Interviewer: A tryptophan on one of the target's helices stands out at this site, among leucines and near a strand carrying both charged and oily side chains. The target is an ETS domain-containing protein from Endopterygota, and the design is a 78-residue minibinder.

Target sequence: MPASDITSGSGQIQLWQFLLELLSDSTNATCITWEGTNGEFKLTDPDEVARRWGERKSKPNMNYDKLSRALR

Starting binder: SEEEEEEFIIIETDNLIIPIVITRRGGDIRVIIDFYSKDGSELLKRIRMYFVGVSESLLEFVEDIIESTIDFMVKLLQ

Here is the predicted structure of the unmutated complex.
């Protein structure tokens, strides 16, 4: 992994990288926080995380059709 | 006791077997994503997610998070 995976203005940030950016700052715990001992994370306010992602987004593009059906 | 719904998915790539368990209880969603070696003999990584109070309108966002996490881990574990 390059040390600069978190986006700059010209690069596209991936959603997972955006979540890690939020998680690195404990003041965001009202919407997303680490939980447990090993790598569990929790979206305490998914609507707020989605709103913030909308401001930053660029979409990655792997196709997981089975996942989409499992969620619907 | 609220109702729980559980879904199980396996995704295979060139290098990995990725079982996913999704548990829904009301608006809460828990996800376990395991990344196994190709022959299934070694668990390389487990990622757990918990989403509190997910409305139907946010299910696509939950899907996007899971997909982006898997995409990142597949590239990392190659």
């Amino acid at each position: 992994m390059p040390a600069s995976d978190i986006t700059s203005g010209s690069g596209q940030i991936q959603l997972w990288q955006f979540l890690l950016e939020l998680l690195s700052d404990s003041t965001n715990a009202t919407c997303i926080t680490w939980e447990g001992t090993n790598g569990e994370f929790k979206l305490t306010d998914p609507d707020e995380v989605a709103r913030r992602w909308g401001e930053r987004k660029s979409k990655p593009n792997m196709n997981y059709d089975k996942l989409s059906r499992a969620l619907r | 006791s609220e109702e729980e719904e559980e879904e199980f998915i396996i995704i295979e790539t060139d290098n990995l077997i990725i079982p996913i368990v999704i548990t829904r209880r009301g608006g809460d969603i828990r996800v376990i994503i395991d990344f196994y070696s190709k022959d299934g003999s070694e668990l390389l990584k487990r990622i757990r997610m918990y989403f509190v109070g997910v409305s139907e309108s946010l299910l696509e966002f939950v899907e996007d998070i899971i997909e982006s996490t898997i995409d990142f881990m597949v590239k990392l574990l190659q």

Designer: The structures and binding effects discussed here are all computed predictions, not measurements. Each candidate edits the template, meaning the best binder so far.

Interviewer: On the binder's fourth strand, Met49 touches target Phe41, while Tyr50 lies against target Lys42 and makes backbone hydrogen bonds with target Phe41 and Leu43. How would binding shift with Met49Glu and Tyr50Gly?

Designer: It would likely weaken. Glu49 still meets target Phe41 and Gly50 keeps the backbone bonds, but its Lys42 contact is gone. A charge beside an aromatic ring may be costly, as may a flexible glycine in a paired strand.

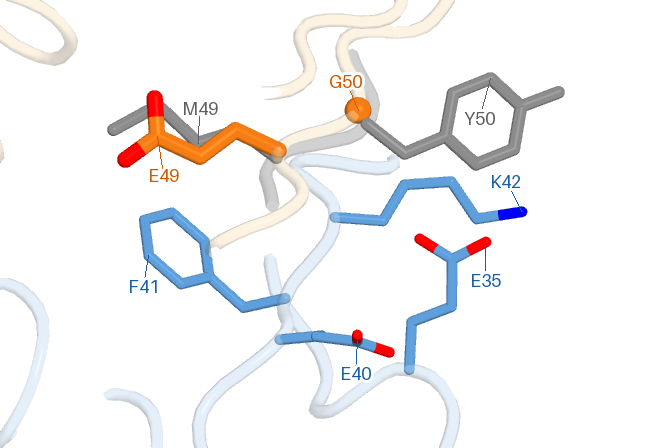
Tyr50Gly and Met49Glu, with old side chains gray, new ones orange, and target Glu35, Glu40, Phe41 and Lys42 blue. In every panel, a dashed line is a polar contact in that particular model; the text follows the consensus of the predictions, so the two can differ.

Interviewer: On the binder's helix, Ser68 hydrogen-bonds to the backbone of target Leu15 and Trp16, and Phe72 rests on that tryptophan. Is Ser68Leu with Phe72Ile favourable?

Designer: No, it is predicted to be strongly unfavourable, and no reliable bound arrangement emerges. Leucine lacks serine's hydroxyl and needs more room, while isoleucine gives up a flat ring. Either could matter.

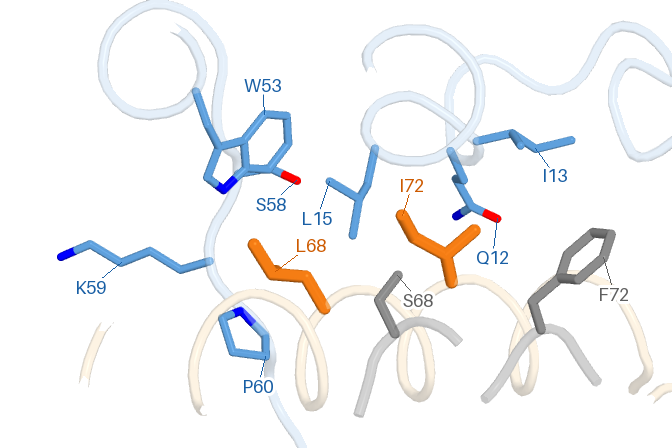
Ser68Leu and Phe72Ile, with target residues including Ile13, Leu15 and Trp53.

Interviewer: In the same helix, Ile65 contacts target Leu15 and Leu19, while Met73 has no lasting contact. Classify binding after Ile65Val and Met73Ile as increased, decreased or unchanged.

Designer: Increased, by prediction, so both edits join the template. Val65 keeps both leucines and adds target Phe41. Binder Phe61 gains target Leu43 and binder Glu60 forms a salt bridge with target Lys59, though binder Arg30 loses its bridge. Valine may seat the helix better, but its effect is not isolated.

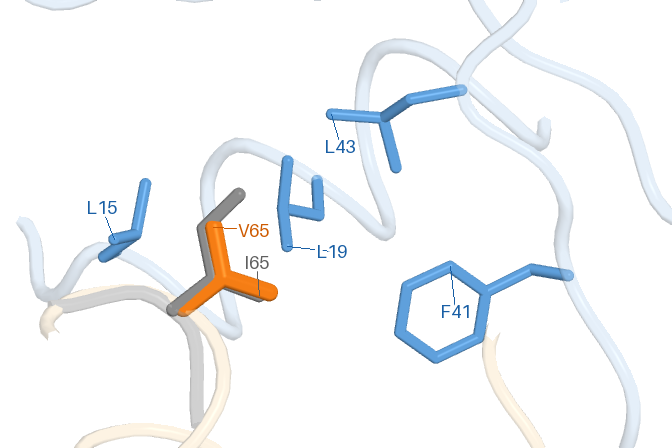
Ile65Val among target Leu15, Leu19, Phe41 and Leu43.

Interviewer: Binder Ile47, on the fourth strand, grazes target Gly39 and Phe41, and the helix's Asp64 grazes target Leu15. Good or bad for binding: Ile47Thr with Asp64Glu?

Designer: Very bad, in the prediction. Thr47 slips off target Phe41, Glu64 brushes target Trp53, and the recent links to target Lys59 and Leu43 disappear. The longer acid might unsettle the helix, though such light contacts hardly explain so large a drop.

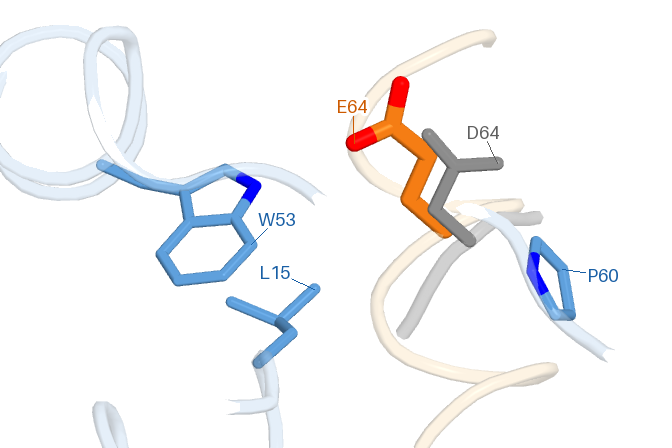
Asp64Glu beside target Leu15, Trp53 and Pro60.

Interviewer: Binder Glu7 skims target Ala70, Phe51 meets target Leu43, Val62 meets target Leu71, and Val65 sits in its hydrophobic patch. What affinity change is expected from Glu7Asp, Phe51Trp, Val62Leu and Val65Pro?

Designer: A large predicted decrease, with no dependable placement on the target. Proline could distort the helix where it meets the site, and tryptophan could crowd the strand.

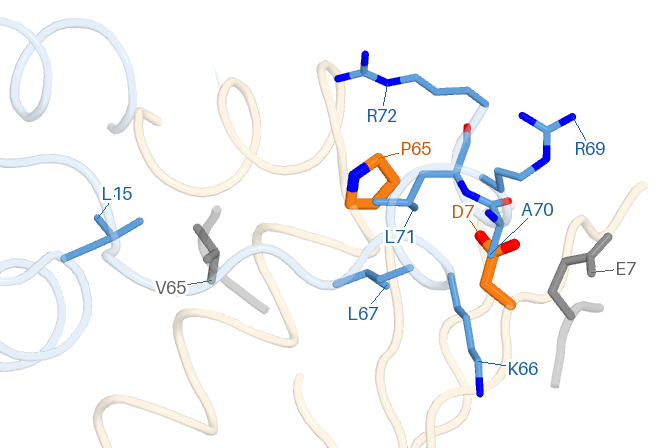
Val65Pro and Glu7Asp laid onto the earlier pose, with target residues including Leu15, Leu67 and Ala70.

Interviewer: Binder Lys45, on the fourth strand, has no regular target partner, and Phe72 lies on target Trp16. How would binding shift with Lys45Ala and Phe72Tyr?

Designer: It would likely weaken. Tyr72 stays on the tryptophan and Ala45 finds no partner, so the contacts leave this unexplained.

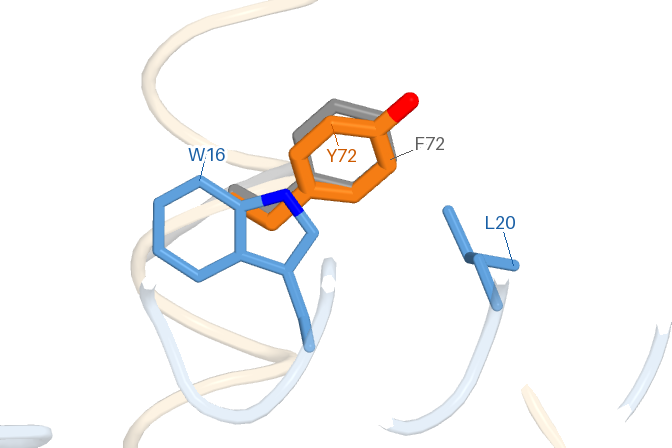
Phe72Tyr with target Trp16 and Leu20.

Interviewer: Binder Met49 and Val65 both touch target Phe41, Glu60 pairs with target Lys59, and Glu67 lies against target Asn63, Tyr64 and Leu67. Are Met49Leu, Glu60Gln, Val65Ala and Glu67Thr favourable together?

Designer: No, the prediction is strongly unfavourable, and the complex becomes uncertain. Alanine may underfill the hydrophobic patch, glutamine cannot form the salt bridge, and threonine suits helices poorly.

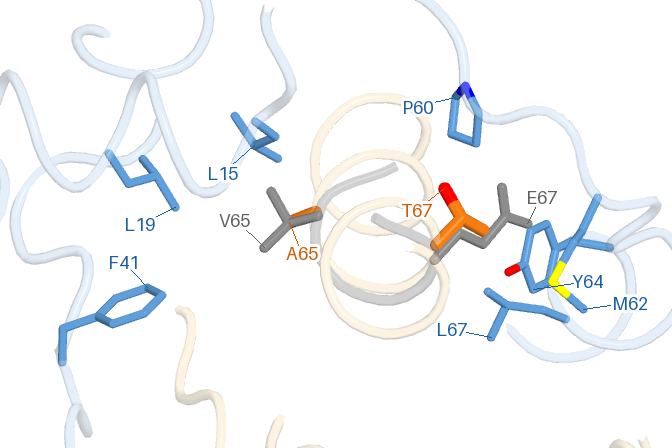
Glu67Thr and Val65Ala, with target residues including Leu15, Phe41 and Tyr64.

Interviewer: Along the binder's helix, Glu60 bridges to target Lys59, Asp64 skims target Leu15, Asp71 touches target Met62, and Phe72 covers target Trp16. Classify binding after Glu60His, Asp64Glu, Asp71Gly and Phe72Asn.

Designer: Decreased, as modelled. His60 and Gly71 lose their partners, and binder Ile9 leaves the target. Glu64 brushes target Trp53, and Asn72 still reaches target Trp16, though a small amide probably covers it less well.

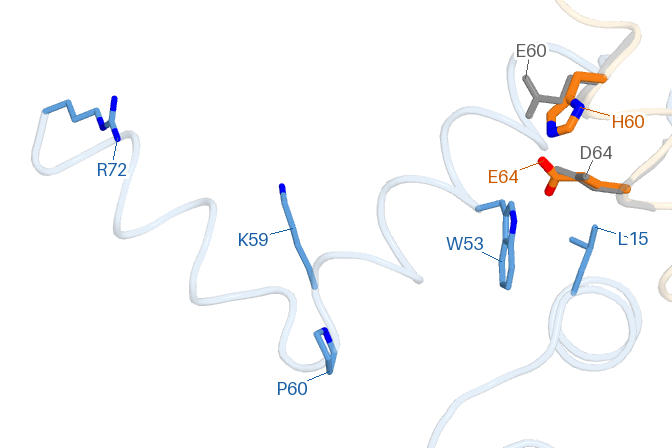
Asp64Glu and Glu60His, with target residues including Leu15, Trp53 and Lys59.

Interviewer: The template still has Asp64 near target Leu15 and Phe72 on target Trp16. Good or bad: just Asp64Glu and Phe72Tyr?

Designer: Bad for predicted binding. Tyr72 keeps its contact and Glu64 edges toward target Trp53 and Pro60, but the bridges to target Glu40 and Lys59 break. Asp64Glu recurs in three poorer candidates, which suggests its extra length fits badly, although it never appears alone.

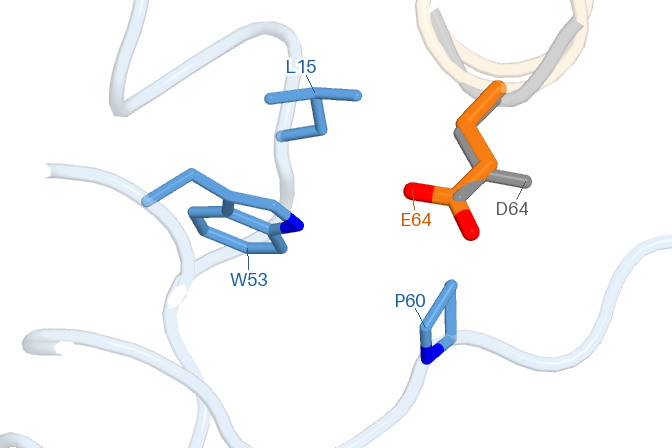
Asp64Glu near target Leu15, Trp53 and Pro60.

Interviewer: Binder Phe8 has no stable contact, Val54 touches target Pro46, Glu63 meets target Leu67, Ser68 and Leu71, and Asp71 meets target Met62. What affinity change is expected from Phe8Val, Val54Ile, Glu63Tyr and Asp71Pro?

Designer: None to speak of is predicted, so the template stays. The binder shifts position: Tyr63, Pro71 and Ile9 disengage, while Ile54 stays on target Pro46. Binder Phe51 gains that proline and Ser55 hydrogen-bonds to target Asp47, perhaps offsetting the losses.

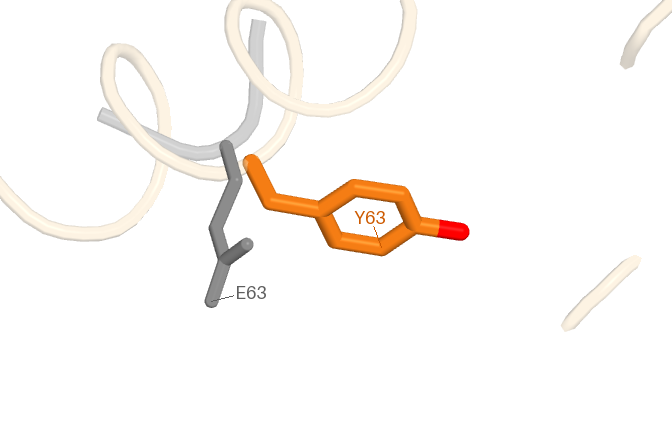
Glu63Tyr, with the old binder laid onto the new pose and no target residue close enough to draw.

Interviewer: Binder Arg48 forms a salt bridge with target Glu40 and a backbone bond with target Phe41, while Phe51 leans on target Leu43. How would binding shift with Arg48Ala and Phe51Glu?

Designer: It would likely weaken sharply, and the binder has no convincing placement. Removing a charge pair while putting an acid against leucine plausibly undermines the strand pairing.

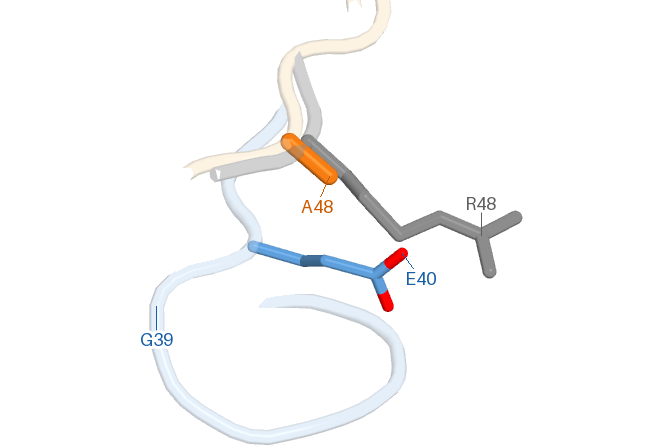
Arg48Ala beside target Gly39 and Glu40.

Interviewer: Binder Tyr50 and Phe51 line the target's strand, Glu63 reaches target Leu67, Ser68 and Leu71, and Val65 meets target Leu15, Leu19 and Phe41. Are Tyr50Met, Phe51Met, Glu63Asp and Val65Leu favourable?

Designer: No, they are computed to be highly unfavourable, without a trustworthy complex. Methionine and leucine are still hydrophobic, so shape may matter as well as oiliness, though the shortened acid could contribute.

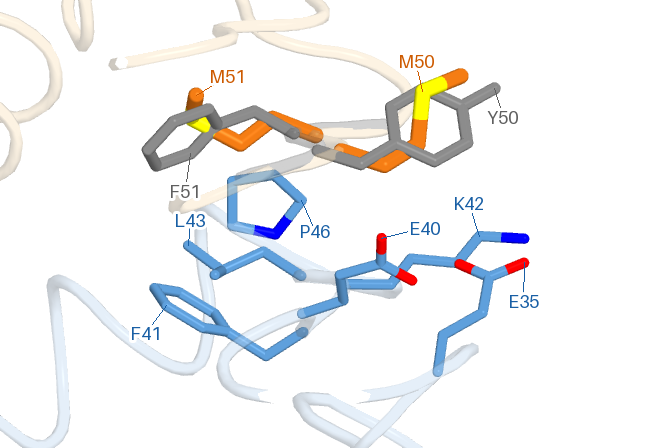
Tyr50Met and Phe51Met, with target residues including Lys42, Leu43 and Pro46.

Interviewer: Binder Arg24, on the second strand, bonds to the backbone of target Leu71. The helix's Phe61 nestles among target Leu15, Leu43, Val49, Ala50 and Trp53. Classify binding after Arg24Tyr and Phe61Met.

Designer: Greatly decreased, by prediction, with no clear binding mode. Flexible methionine probably fills that pocket less well than a ring, but losing the arginine may also count.

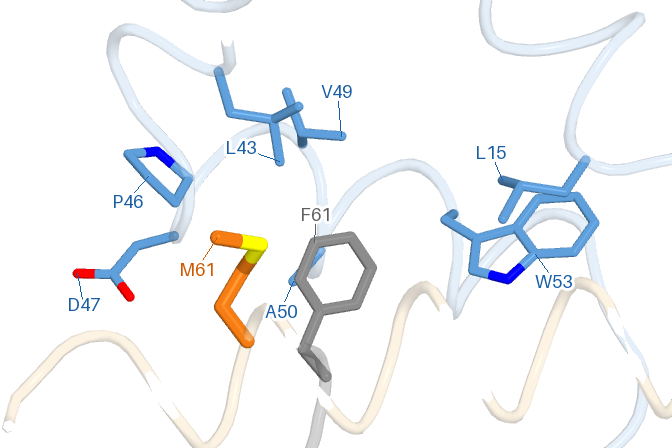
Phe61Met, with target residues including Leu15, Val49, Ala50 and Trp53.

Interviewer: On the fourth strand, binder Val52 touches target Lys42 and Thr44 and pairs with the backbone of target Leu43. Ser57, in the binder's loop, has no lasting contact. Good or bad: Val52Asp with Ser57Gly?

Designer: Good for predicted binding, and both edits enter the template. Asp52 keeps those contacts and adds a salt bridge to target Lys42. Binder Tyr50 and Ser55 gain hydrogen bonds to target Glu40 and Asp47, respectively. The charge pair is the likeliest reason, although Gly57 may help the loop adjust.

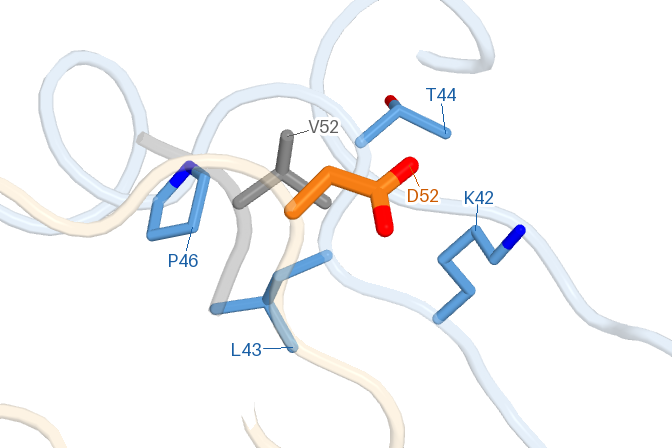
Val52Asp with target Lys42, Leu43, Thr44 and Pro46.

Interviewer: Binder Tyr50 now bonds to target Glu40 and touches target Lys42, while Glu60 no longer has a steady partner. What affinity change is expected from Tyr50Val and Glu60Leu?

Designer: Essentially none is predicted, and the template stands. Val50 gives up the bond to target Glu40 but retains the backbone pairing and the lysine contact. Compared with glycine earlier, this suggests a strand-friendly side chain suffices.

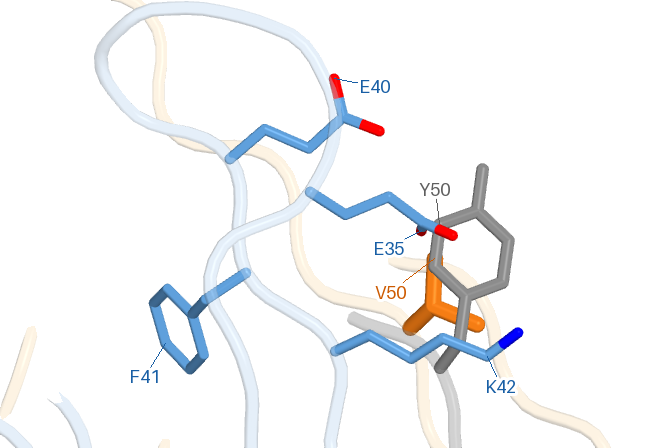
Tyr50Val with target Glu35, Glu40, Phe41 and Lys42.

Interviewer: In the binder's loop, Val54 touches target Pro46, and Leu58 touches target Asp47 and Ala50. Binder Phe72 sits on target Trp16, and the third strand's Ile32 has no regular contact. How would binding shift with Ile32Asp, Val54Ile, Leu58Asn and Phe72Tyr?

Designer: It is predicted to strengthen, so all four carry forward. Asn58 hydrogen-bonds to target Asp47, Ile54 and Tyr72 keep their partners, and Asp32 gains none. An amide plausibly suits the acid better than leucine does. No edit is isolated, and Phe72Tyr, present in two poorer candidates, may be a passenger.

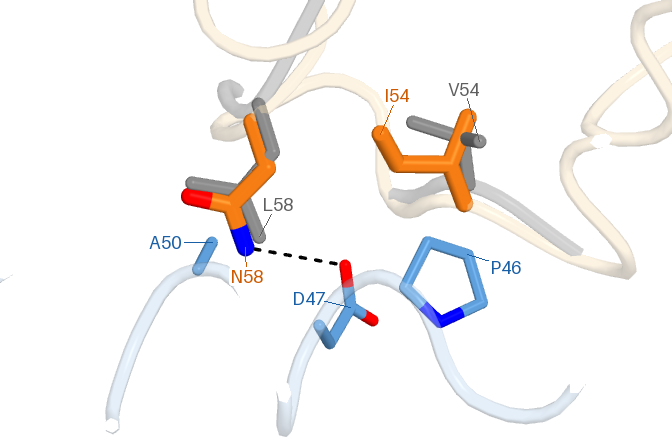
Leu58Asn and Val54Ile beside target Pro46, Asp47 and Ala50.

Interviewer: Binder Phe51 lies on target Leu43 and Pro46, and Phe61 on target Leu15, Val49, Ala50 and Trp53. Is Phe51Gln with Phe61Asn favourable?

Designer: No, it is predicted to be very unfavourable, leaving no credible bound structure. Here the amides would face hydrophobic surfaces, probably sacrificing packing with little hydrogen bonding in return.

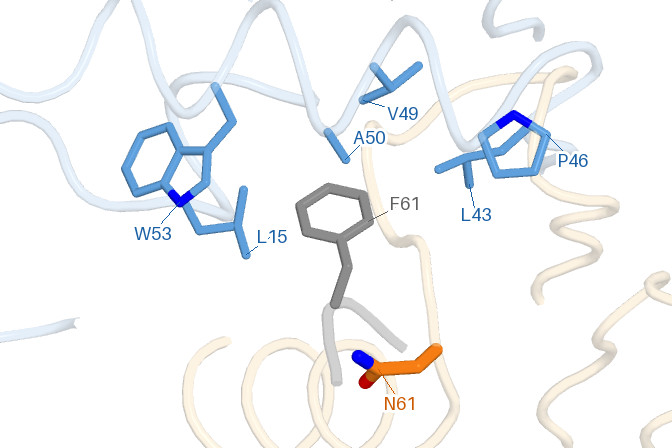
Phe61Asn laid onto the earlier pose, with target residues including Leu15, Val49 and Trp53.

Interviewer: Which design comes out best overall?

Designer: The one carrying Ile32Asp, Val52Asp, Val54Ile, Ser57Gly, Leu58Asn, Ile65Val, Phe72Tyr and Met73Ile. It is predicted to bind far better than the start, with a confidently modelled interface.

Final binder: SEEEEEEFIIIETDNLIIPIVITRRGGDIRVDIDFYSKDGSELLKRIRMYFDGISEGNLEFVEDVIESTIDYIVKLLQ

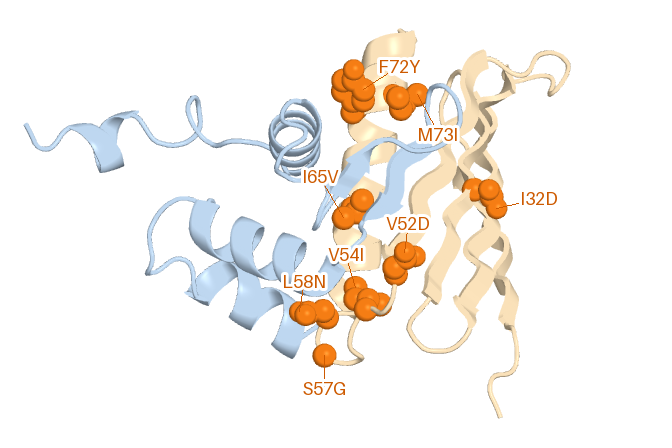
The final complex, with the target pale blue, the binder pale orange, and side chains that differ from the start as orange spheres.

Interviewer: What does this target want from a binder?

Designer: The predictions favour a binder strand, positions 48 to 52, paired with the backbone of target Phe41 and Leu43. Its Arg48 and Asp52 complement target Glu40 and Lys42, Met49 and Phe51 supply hydrophobic packing, and position 50 accepts tyrosine or valine. In the loop, they favour a hydrophobic residue at 54 against target Pro46, with Ser55 and Asn58 donating hydrogen bonds to target Asp47.

On the helix, they favour Phe61 beside target Trp53, compact Val65 against target Leu15 and Leu19, and small, polar Ser68 plus an aromatic ring at 72 for target Trp16. Binder Asp64 ends up paired with target Arg69.

They disfavour replacing Phe51 or Phe61, lengthening Asp64, enlarging Ser68, and placing an acid at 49, glycine at 50, or proline, alanine or leucine at 65. Every candidate combines edits, so each of these preferences remains an inference.